# Substitutions in an antibody Fv against a fructose-specific IIB component

The target is the PTS system fructose-specific IIB component from Bacillota.

Target sequence: MKILAVTSCPAGVAHTFMAAEAIEKAAKNAGVAIKVETQGALGIENRIGPDDIKGAAAVVLTNDIPIRERERFNSLKIFNVSSTAMIKSAPKIIEAIEEKI

Starting Fv, numbered sequentially along each chain: VH: EVQLVQSGAEVKKPGASVKVSCKASGFIIAFFQIHWVRQRPGQGLEWIGWIMPADSETMFDPKFQGKARITVDASISTAYLELSRLRSDDTAVYYCSRGPLRYWGQGTLVTVSS VL: AVVMTQTPLSLPVTLGQPASISCKSSQSLVDDNGIAYLNWFQQRPGQSPKRLIYLNSNRASGVPDRFSGSGSGTDFTLKISRVEAEDLGVYYCWQYKDSVRTFGQGTKLEIK

Predicted structure:
């Protein structure tokens, strides 16, 4: 049961990567596998593909701006959080997801 | 539902090795750290270490480094704790657990006596 | 390694009365965002441990609301507002801020 995340933030490239780093670290500390895609000025990095979705239980999306290609996740349970919440409260987000799956 | 079912009690002589199994069901073991915890008779809990099966990364409390080995066979959803060069003070119940100790196995008593 | 010190080691209580257990760490368990990497566990006699509180102050699923965790920095407290017979057993704090995870010694809750 893998978690997916997508970060995209209007505050710029650094904020997008800070959110990605925070959720990756929180998942690692909680002992849960995660894959994080970033969507920024350089395009989509670490793209989530069909094999990742097949093995996933849930996806966490930043909701500050619409993420691109959101329809990929229509079969998954979707959690929407702000990029600021992901940066500040990633461990609580991981725990909340595990409670609901 | 998430379950961790451990192998049965073992009796060993000093100097022997033991391999305790922990079979996971209700989740894909490859995506979760599996931890091992020891409890000696009448004593508290001691964290041994974990494995992340996806990359085979491990972490141990230094006092178990070289004593304990943690492995996973994901094809049968089973984690293992191997203890080598057993001594009488290795007599304990050994627990497996998932994540930050969210789910626990039933424990396996390992008795080391001559 | 982070040393976790629990007090008291034995806590005799009267049913229906409150109980309070202290856990102190040799290093801060709180990150730059205020998240405390401390869990509390309950072990009833003859049973496996069970997670009660995660990240200092959040009750695990199915845990009664008479249990609460609080604290920050190096000082943490588990409180039981009204002790019931089913609460008897040993309580452990556990930290995972450091890569080497460590438990406190345990506090045995027993009827006076």
């Amino acid at each position: 049961m893998k978690i997916l995340a997508v970060t995209s933030c209007p505050a710029g490239v650094a904020h997008t990567f800070m959110a990605a780093e925070a959720i990756e670290k929180a998942a690692k500390n909680a002992g849960v596998a995660i894959k994080v895609e970033t969507q920024g000025a350089l395009g989509i990095e670490n793209r989530i593909g069909p094999d990742d979705i097949k093995g996933a239980a849930a996806v966490v999306l930043t909701n500050d701006i619409p993420i691109r290609e959101r329809e990929r996740f229509n079969s998954l349970k979707i959690f929407n959080v702000s990029s600021t919440a992901m940066i500040k409260s990633a461990p609580k987000i991981i725990e909340a997801i595990e409670e609901k799956i | 539902e998430v379950q961790l079912v451990q192998s049965g009690a073992e009796v060993k002589k000093p100097g022997a090795s033991v391999k305790v199994s922990c079979k996971a069901s209700g989740f894909i073991i490859a995506f979760f750290q599996i931890h091992w915890v020891r409890q000696r008779p009448g004593q508290g809990l001691e964290w041994i270490g974990w494995i992340m099966p996806a990359d085979s990364e491990t972490m141990f409390d230094p006092k178990f480094q070289g004593k304990a080995r943690i492995t996973v066979d994901a094809s049968i959803s089973t984690a293992y704790l191997e203890l080598s060069r057993l001594r009488s003070d290795d007599t304990a119940v050994y627990y497996c657990s998932r994540g930050p100790l969210r789910y626990w196995g039933q424990g396996t008593l390992v008795t080391v006596s001559s | 390694a982070v040393v976790m010190t629990q007090t008291p080691l034995s806590l005799p209580v009267t049913l229906g009365q409150p109980a309070s257990i202290s856990c102190k760490s040799s290093q801060s368990l709180v990150d730059d965002n205020g998240i405390a990497y401390l869990n509390w566990f309950q072990q009833r006699p003859g049973q496996s441990p069970k997670r009660l509180i995660y990240l200092n102050s959040n009750r695990a699923s199915g845990v009664p609301d008479r249990f609460s965790g609080s604290g920050s920095g190096t000082d943490f407290t588990l409180k039981i507002s009204r002790v019931e017979a089913e609460d008897l057993g040993v309580y452990y704090c556990w930290q995972y801020k450091d890569s080497v995870r460590t438990f406190g010694q345990g506090t045995k809750l027993e009827i006076k």

Every structure and binding outcome described here is computed rather than measured.

## Step 1: heavy Phe31Ile and Met52Leu

Heavy Phe31, in CDR-H1, rests against target Met1, Lys2 and Ala33, while heavy Met52, in CDR-H2, touches target Val32 and Ala33. The binder bearing both substitutions is predicted to engage the target less tightly than the starting design, which remains the parent sequence.

Heavy Ile31 keeps a backbone hydrogen bond to target Ala33 but stops packing against it, and heavy Leu52 loses target Val32. Thinner packing along this loop may be responsible, though neither substitution is tested alone.

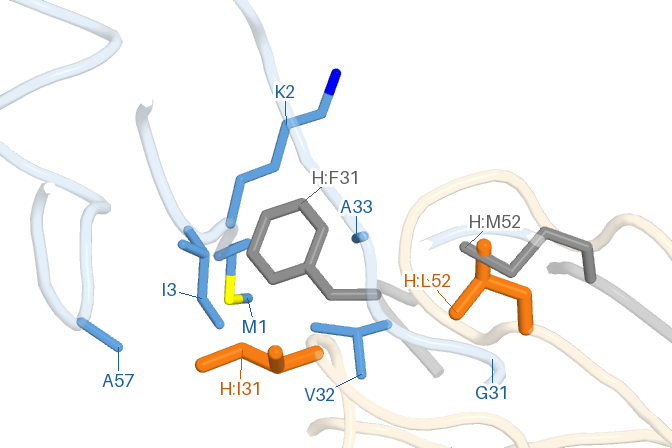
Heavy Phe31Ile and Met52Leu near target Met1, Val32 and Ala33, with old side chains gray, new ones orange and target residues blue. These views use one predicted model apiece and draw its polar contacts as dashes; the text follows the consensus of the predictions, so the two can differ.

## Step 2: heavy Gly99Leu and light Asn33Asp

Heavy Gly99, in CDR-H3, grazes target Ala30, and light Asn33, in CDR-L1, lies against target Lys88. This pair appears to leave predicted affinity far lower than the parent's and is dropped.

No reliable bound arrangement emerges, so contacts cannot explain the loss. Leucine may be too bulky for the space glycine occupies.

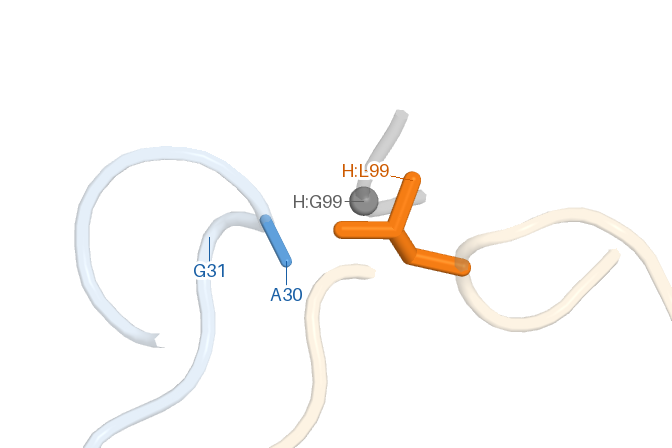
Heavy Gly99Leu beside target Ala30 and Gly31.

## Step 3: heavy Arg98Pro and light Leu55Phe

Heavy Arg98, in CDR-H3, forms a salt bridge with target Glu98, and light Leu55, in CDR-L2, covers target Pro91 and Lys92. Carrying both substitutions, the binder is expected to underperform the parent sequence badly, and neither is kept.

Its placement on the target is uncertain. Proline removes a charge and constrains the backbone, while phenylalanine adds bulk against a target helix, so either could be responsible.

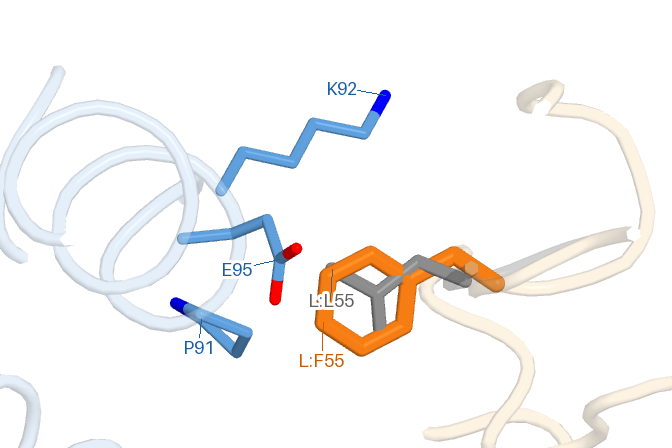
Light Leu55Phe near target Pro91, Lys92 and Glu95.

## Step 4: heavy Phe31Thr

Heavy Phe31 packs against target Met1, Lys2 and Ala33. With threonine here, the binder likely ranks alongside the parent sequence in predicted binding, and the parent stays.

Heavy Thr31 trades that packing for a hydrogen bond to the backbone of target Met1 and keeps the backbone pairing with target Ala33. The aromatic ring therefore seems dispensable.

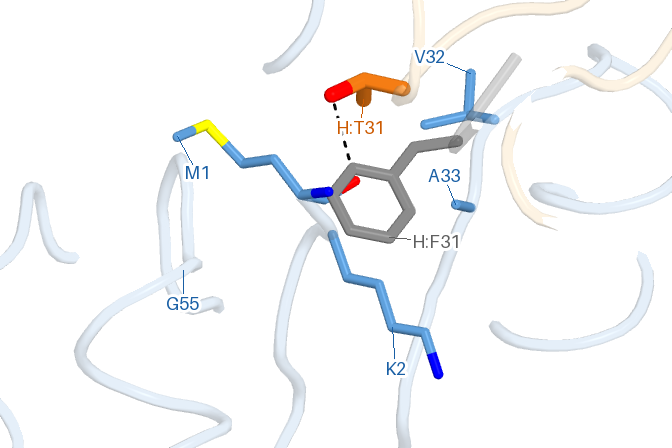
Heavy Phe31Thr beside target Met1, Lys2 and Ala33.

## Step 5: heavy Gly99Ile and light Leu55Arg

Heavy Gly99 just reaches target Ala30, and light Leu55 sits on target Pro91 and Lys92. Swapping in this pair is predicted to make a much weaker binder, so the parent stands.

The complex cannot be modelled with confidence. A second large residue faring poorly at heavy 99 hints that glycine is needed, although arginine could also be repelled by target Lys92.

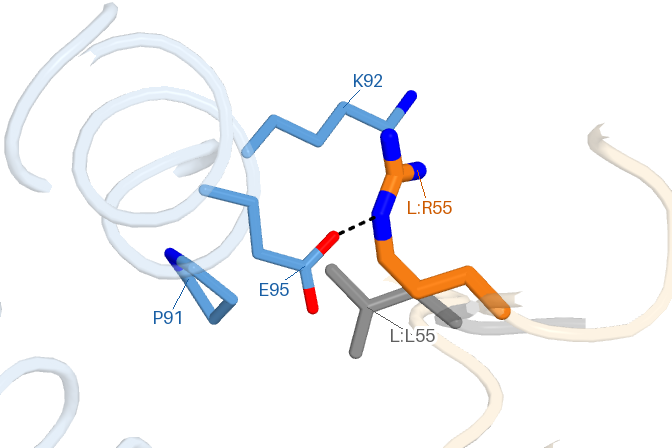
Light Leu55Arg near target Pro91, Lys92 and Glu95.

## Step 6: heavy Phe31Asp and Phe32Tyr

Heavy Phe31 contacts target Met1, Lys2 and Ala33, and its neighbour heavy Phe32 contacts target Met1 and Val32. The binder bearing both substitutions is modelled to engage the target more tightly and becomes the parent sequence.

Heavy Asp31 packs against target Lys2, whose charge it complements. Heavy Tyr32 leaves target Met1, keeps Val32, and adds packing and a hydrogen bond to target Glu98. Bridging a target loop and helix plausibly helps, but the credit cannot be divided.

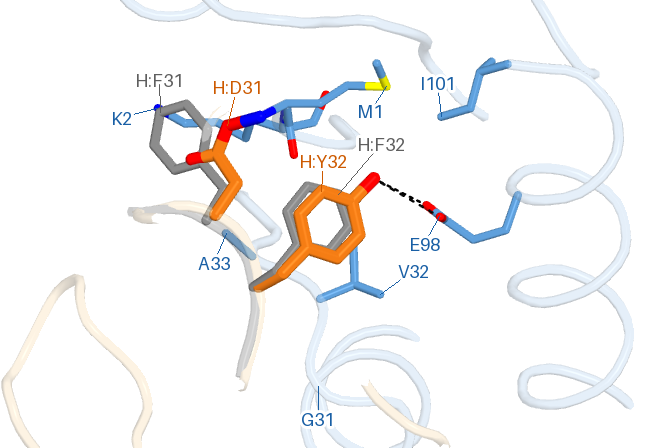
Heavy Phe31Asp and Phe32Tyr among target Lys2, Val32 and Glu98.

## Step 7: heavy Tyr32Trp

Heavy Tyr32 touches target Val32 and Glu98, hydrogen bonding to the latter. It would seem that tryptophan leaves computed affinity higher, and it joins the parent sequence.

Heavy Trp32 gives up that bond for one to the backbone of target Met1 and packs against target Val32, Glu98 and Ile101. Heavy Arg98, Pro100 and Arg102 also gain contacts near the target's C-terminus. The larger indole probably fills the space between the target's two ends better.

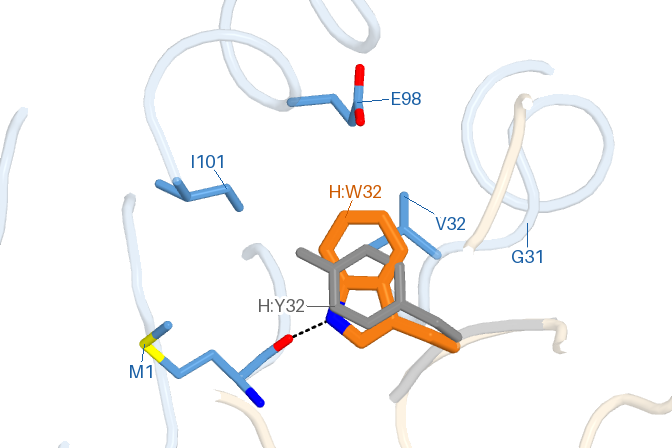
Heavy Tyr32Trp among target Met1, Val32, Glu98 and Ile101.

## Step 8: heavy Pro100Thr

Heavy Pro100, in CDR-H3, leans on target Glu98. Carrying threonine instead, the binder matches the parent sequence in predicted binding, and proline is retained.

Heavy Thr100 touches target Ala30 and hydrogen bonds to target Glu95 and Glu98. Heavy Arg102 gains a salt bridge but loses its bonds to the target backbone, so gains and losses may cancel.

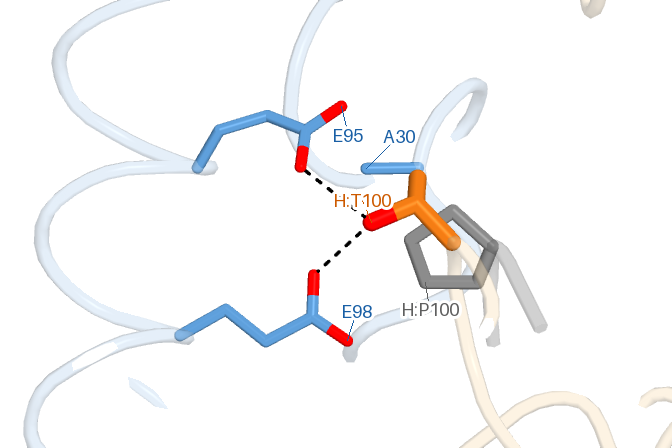
Heavy Pro100Thr near target Ala30, Glu95 and Glu98.

## Step 9: heavy Gly26Asn and Pro100Lys

Heavy Gly26, in CDR-H1, brushes target Met1, and heavy Pro100 meets target Glu98. With these substitutions, the binder is expected to rank far below the parent sequence, and both are discarded.

Heavy Lys100 forms salt bridges with target Glu95 and Glu98, while heavy Asn26 makes no lasting contact. Heavy Trp32 loses its hold on target Met1 and Ile101, a disturbance that may outweigh the new charge pairs.

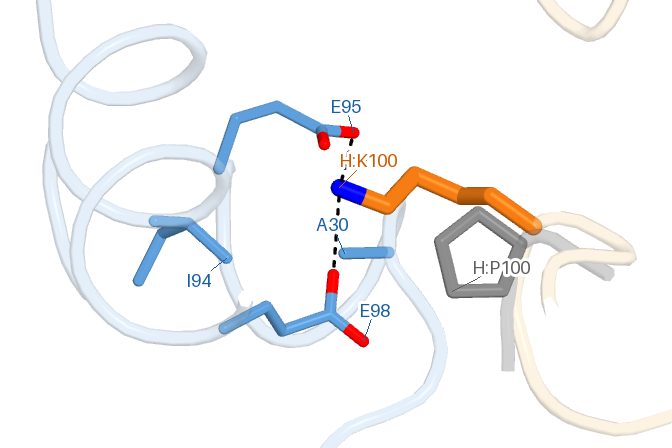
Heavy Pro100Lys near target Ala30, Glu95 and Glu98.

## Step 10: heavy Pro100Tyr and Arg102His

In CDR-H3, heavy Pro100 touches target Glu98, and heavy Arg102 hydrogen bonds to the backbone of target Glu98 and Glu99. Swapping in both rings is predicted to weaken binding greatly, so the parent is unchanged.

There is no dependable complex to interpret. Tyrosine may crowd the helix, and histidine lacks arginine's reach and steady positive charge.

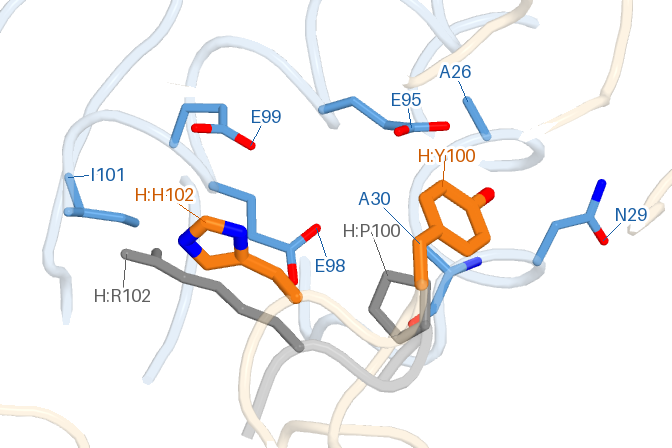
Heavy Pro100Tyr and Arg102His near target Glu95, Glu98 and Glu99.

## Step 11: heavy Asp31Gly and light Ala60Val

Heavy Asp31 now packs against target Met1, Lys2 and Ala33 and bonds to their backbone. Light Ala60, in CDR-L2, skims target Glu99. The binder bearing both substitutions is predicted to engage the target less tightly than the parent and is set aside.

Light Val60 packs against target Glu99, but heavy Gly31 retains only the backbone pairing, and heavy Trp32 loses its bond to target Met1. A side chain at heavy 31 probably helps steady CDR-H1.

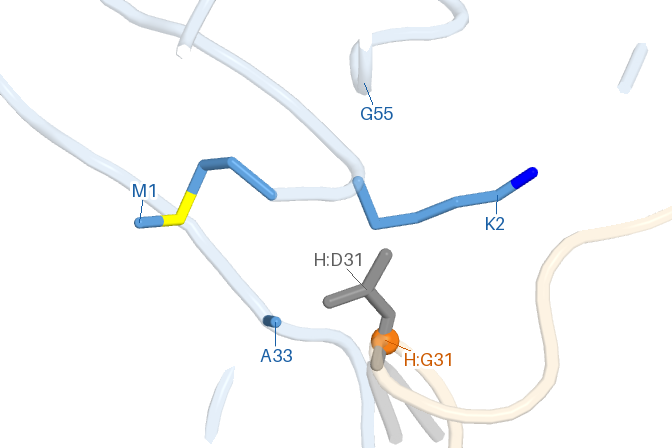
Heavy Asp31Gly beside target Met1, Lys2 and Ala33.

## Step 12: heavy Gln33Glu and light Leu55Ile

Heavy Gln33, in CDR-H1, hydrogen bonds to the backbone of target Lys28 and Gly31. Light Leu55 lies across target Pro91, Lys92 and Glu95. This pair seems to leave computed affinity far lower than the parent's and is not adopted.

The binding geometry is unresolved. A charged glutamate cannot replace glutamine as a hydrogen bond donor, and isoleucine's branching may fit the helix poorly, but both reasons are conjecture.

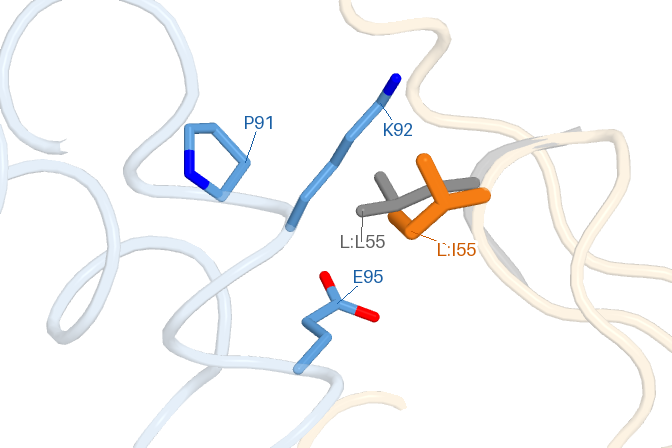
Light Leu55Ile, laid onto the earlier design's pose, near target Pro91, Lys92 and Glu95.

## Step 13: heavy Tyr103Trp and light Tyr37Ser

Heavy Tyr103, in CDR-H3, hydrogen bonds to the backbone of target Ile101, and light Tyr37, in CDR-L1, rests on target Pro91. Carrying both substitutions, the binder is modelled to bind about as well as the parent sequence, which stays.

Both contacts disappear, and light Ser37 only grazes target Asn29. New contacts from light Asn33 and Ile35 to target Lys88 and Ser89 may compensate.

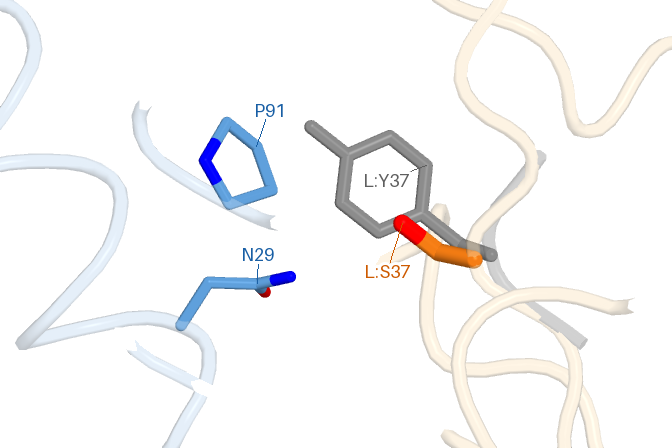
Light Tyr37Ser near target Asn29 and Pro91.

## Step 14: heavy Arg98Phe

In this parent, heavy Arg98 hydrogen bonds to the backbone of target Ile101. With phenylalanine, the binder ranks far below the parent in predicted binding, so arginine remains.

No trustworthy pose is found, but this substitution is tested alone. Together with step 3, it suggests that the target's acidic C-terminal region favors a flexible, positive hydrogen bond donor here.

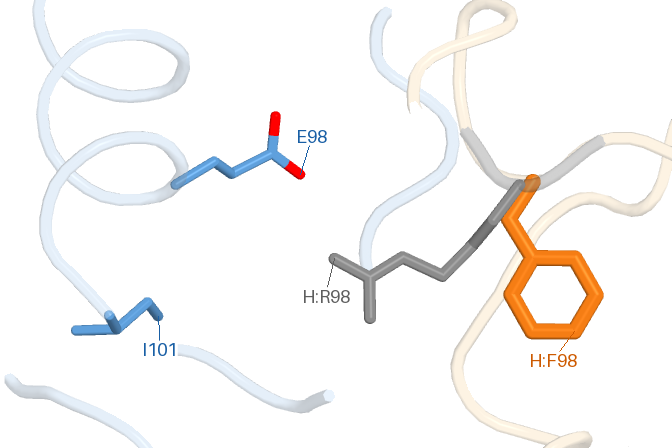
Heavy Arg98Phe beside target Glu98 and Ile101.

## Step 15: light Asn33Tyr

Light Asn33 lies against target Lys88. Swapping in tyrosine is expected to leave a roughly equal binder, and the parent is kept.

The ring reaches target Ile87 as well as Lys88. This extra packing may be too peripheral to matter.

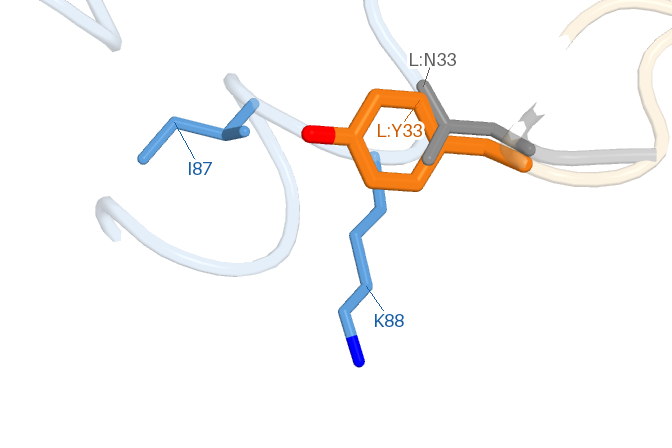
Light Asn33Tyr beside target Ile87 and Lys88.

## Step 16: heavy Ile28Thr and Tyr103Phe

Heavy Ile28, in CDR-H1, touches target Met1, and heavy Tyr103 bonds to the backbone of target Ile101. The binder bearing both substitutions is predicted to engage the target more tightly and becomes the parent sequence.

Heavy Thr28 hydrogen bonds to the backbone of target Met1. Heavy Phe103 scarcely reaches target Ile101, and heavy Arg98 loses its bond there too. A small hydroxyl side chain may suit the polar N-terminus, although neither substitution is isolated.

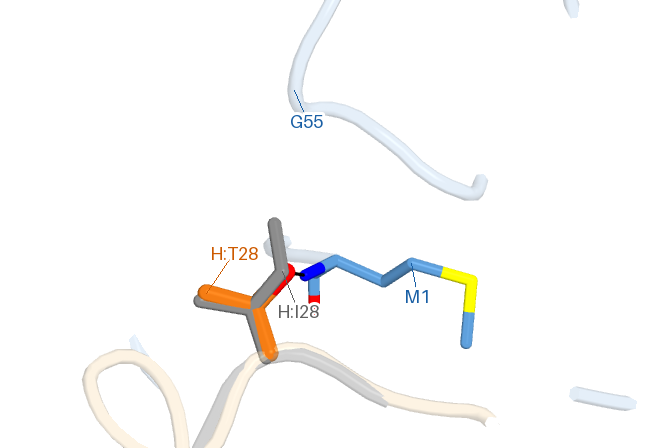
Heavy Ile28Thr near target Met1 and Gly55.

## Step 17: heavy Arg98Gln and light Ile35Val

Heavy Arg98 now forms a salt bridge with target Glu98, and light Ile35, in CDR-L1, spans target Ser89, Pro91 and Lys92. It would seem that this pair leaves predicted affinity lower, and the parent stands.

Heavy Gln98 has no stable partner, light Val35 keeps only target Pro91, and light Arg51 loses its salt bridge to target Glu98. Lost charge pairing and reduced packing could both contribute.

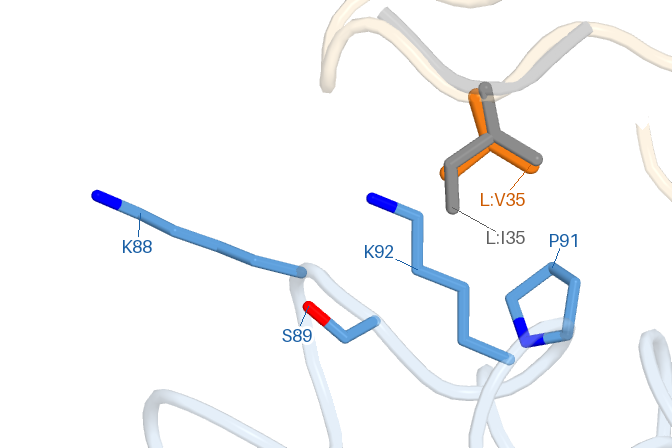
Light Ile35Val near target Ser89, Pro91 and Lys92.

## The resulting design

The best design comes from step 16 and is predicted to bind far better than the start. It carries heavy Ile28Thr, Phe31Asp, Phe32Trp and Tyr103Phe, with the light chain unchanged.

Final sequence: VH: EVQLVQSGAEVKKPGASVKVSCKASGFTIADWQIHWVRQRPGQGLEWIGWIMPADSETMFDPKFQGKARITVDASISTAYLELSRLRSDDTAVYYCSRGPLRFWGQGTLVTVSS VL: AVVMTQTPLSLPVTLGQPASISCKSSQSLVDDNGIAYLNWFQQRPGQSPKRLIYLNSNRASGVPDRFSGSGSGTDFTLKISRVEAEDLGVYYCWQYKDSVRTFGQGTKLEIK

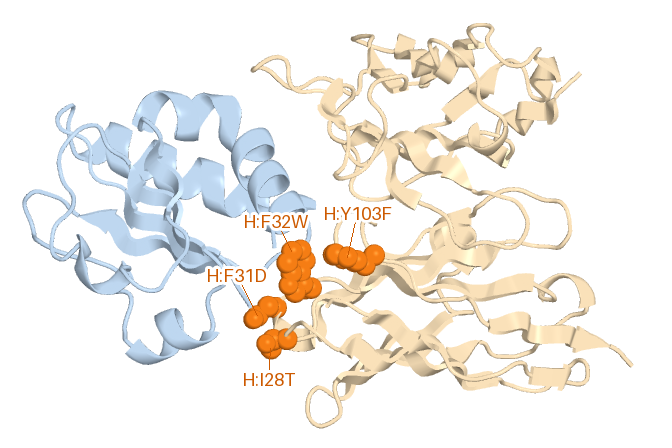
The final complex, with the target pale blue, the binder pale orange and side chains that differ from the start as orange spheres.

## What the predictions favor

CDR-H1 holds the target's N-terminus and its loop from Gly31 to Ala33. The clearest preference is tryptophan at heavy 32, which combines broad packing with a hydrogen bond. Around it, the predictions favor polar side chains that bond to the target backbone: threonine at heavy 28, aspartate at heavy 31 and the original glutamine at heavy 33, each judged only in paired substitutions.

The target's acidic helix end favors arginine at heavy 98, where every variant with a replacement fares worse, with heavy Arg102 and light Arg51 alongside. The patch around target Pro91 appears to suit aliphatic light Ile35 and Leu55.

The predictions argue against removing the CDR-H3 arginines and, less certainly, against large side chains at heavy 99 or 100 and glycine at heavy 31. Added contacts, as with heavy Thr100 or light Tyr33, do not by themselves raise predicted affinity.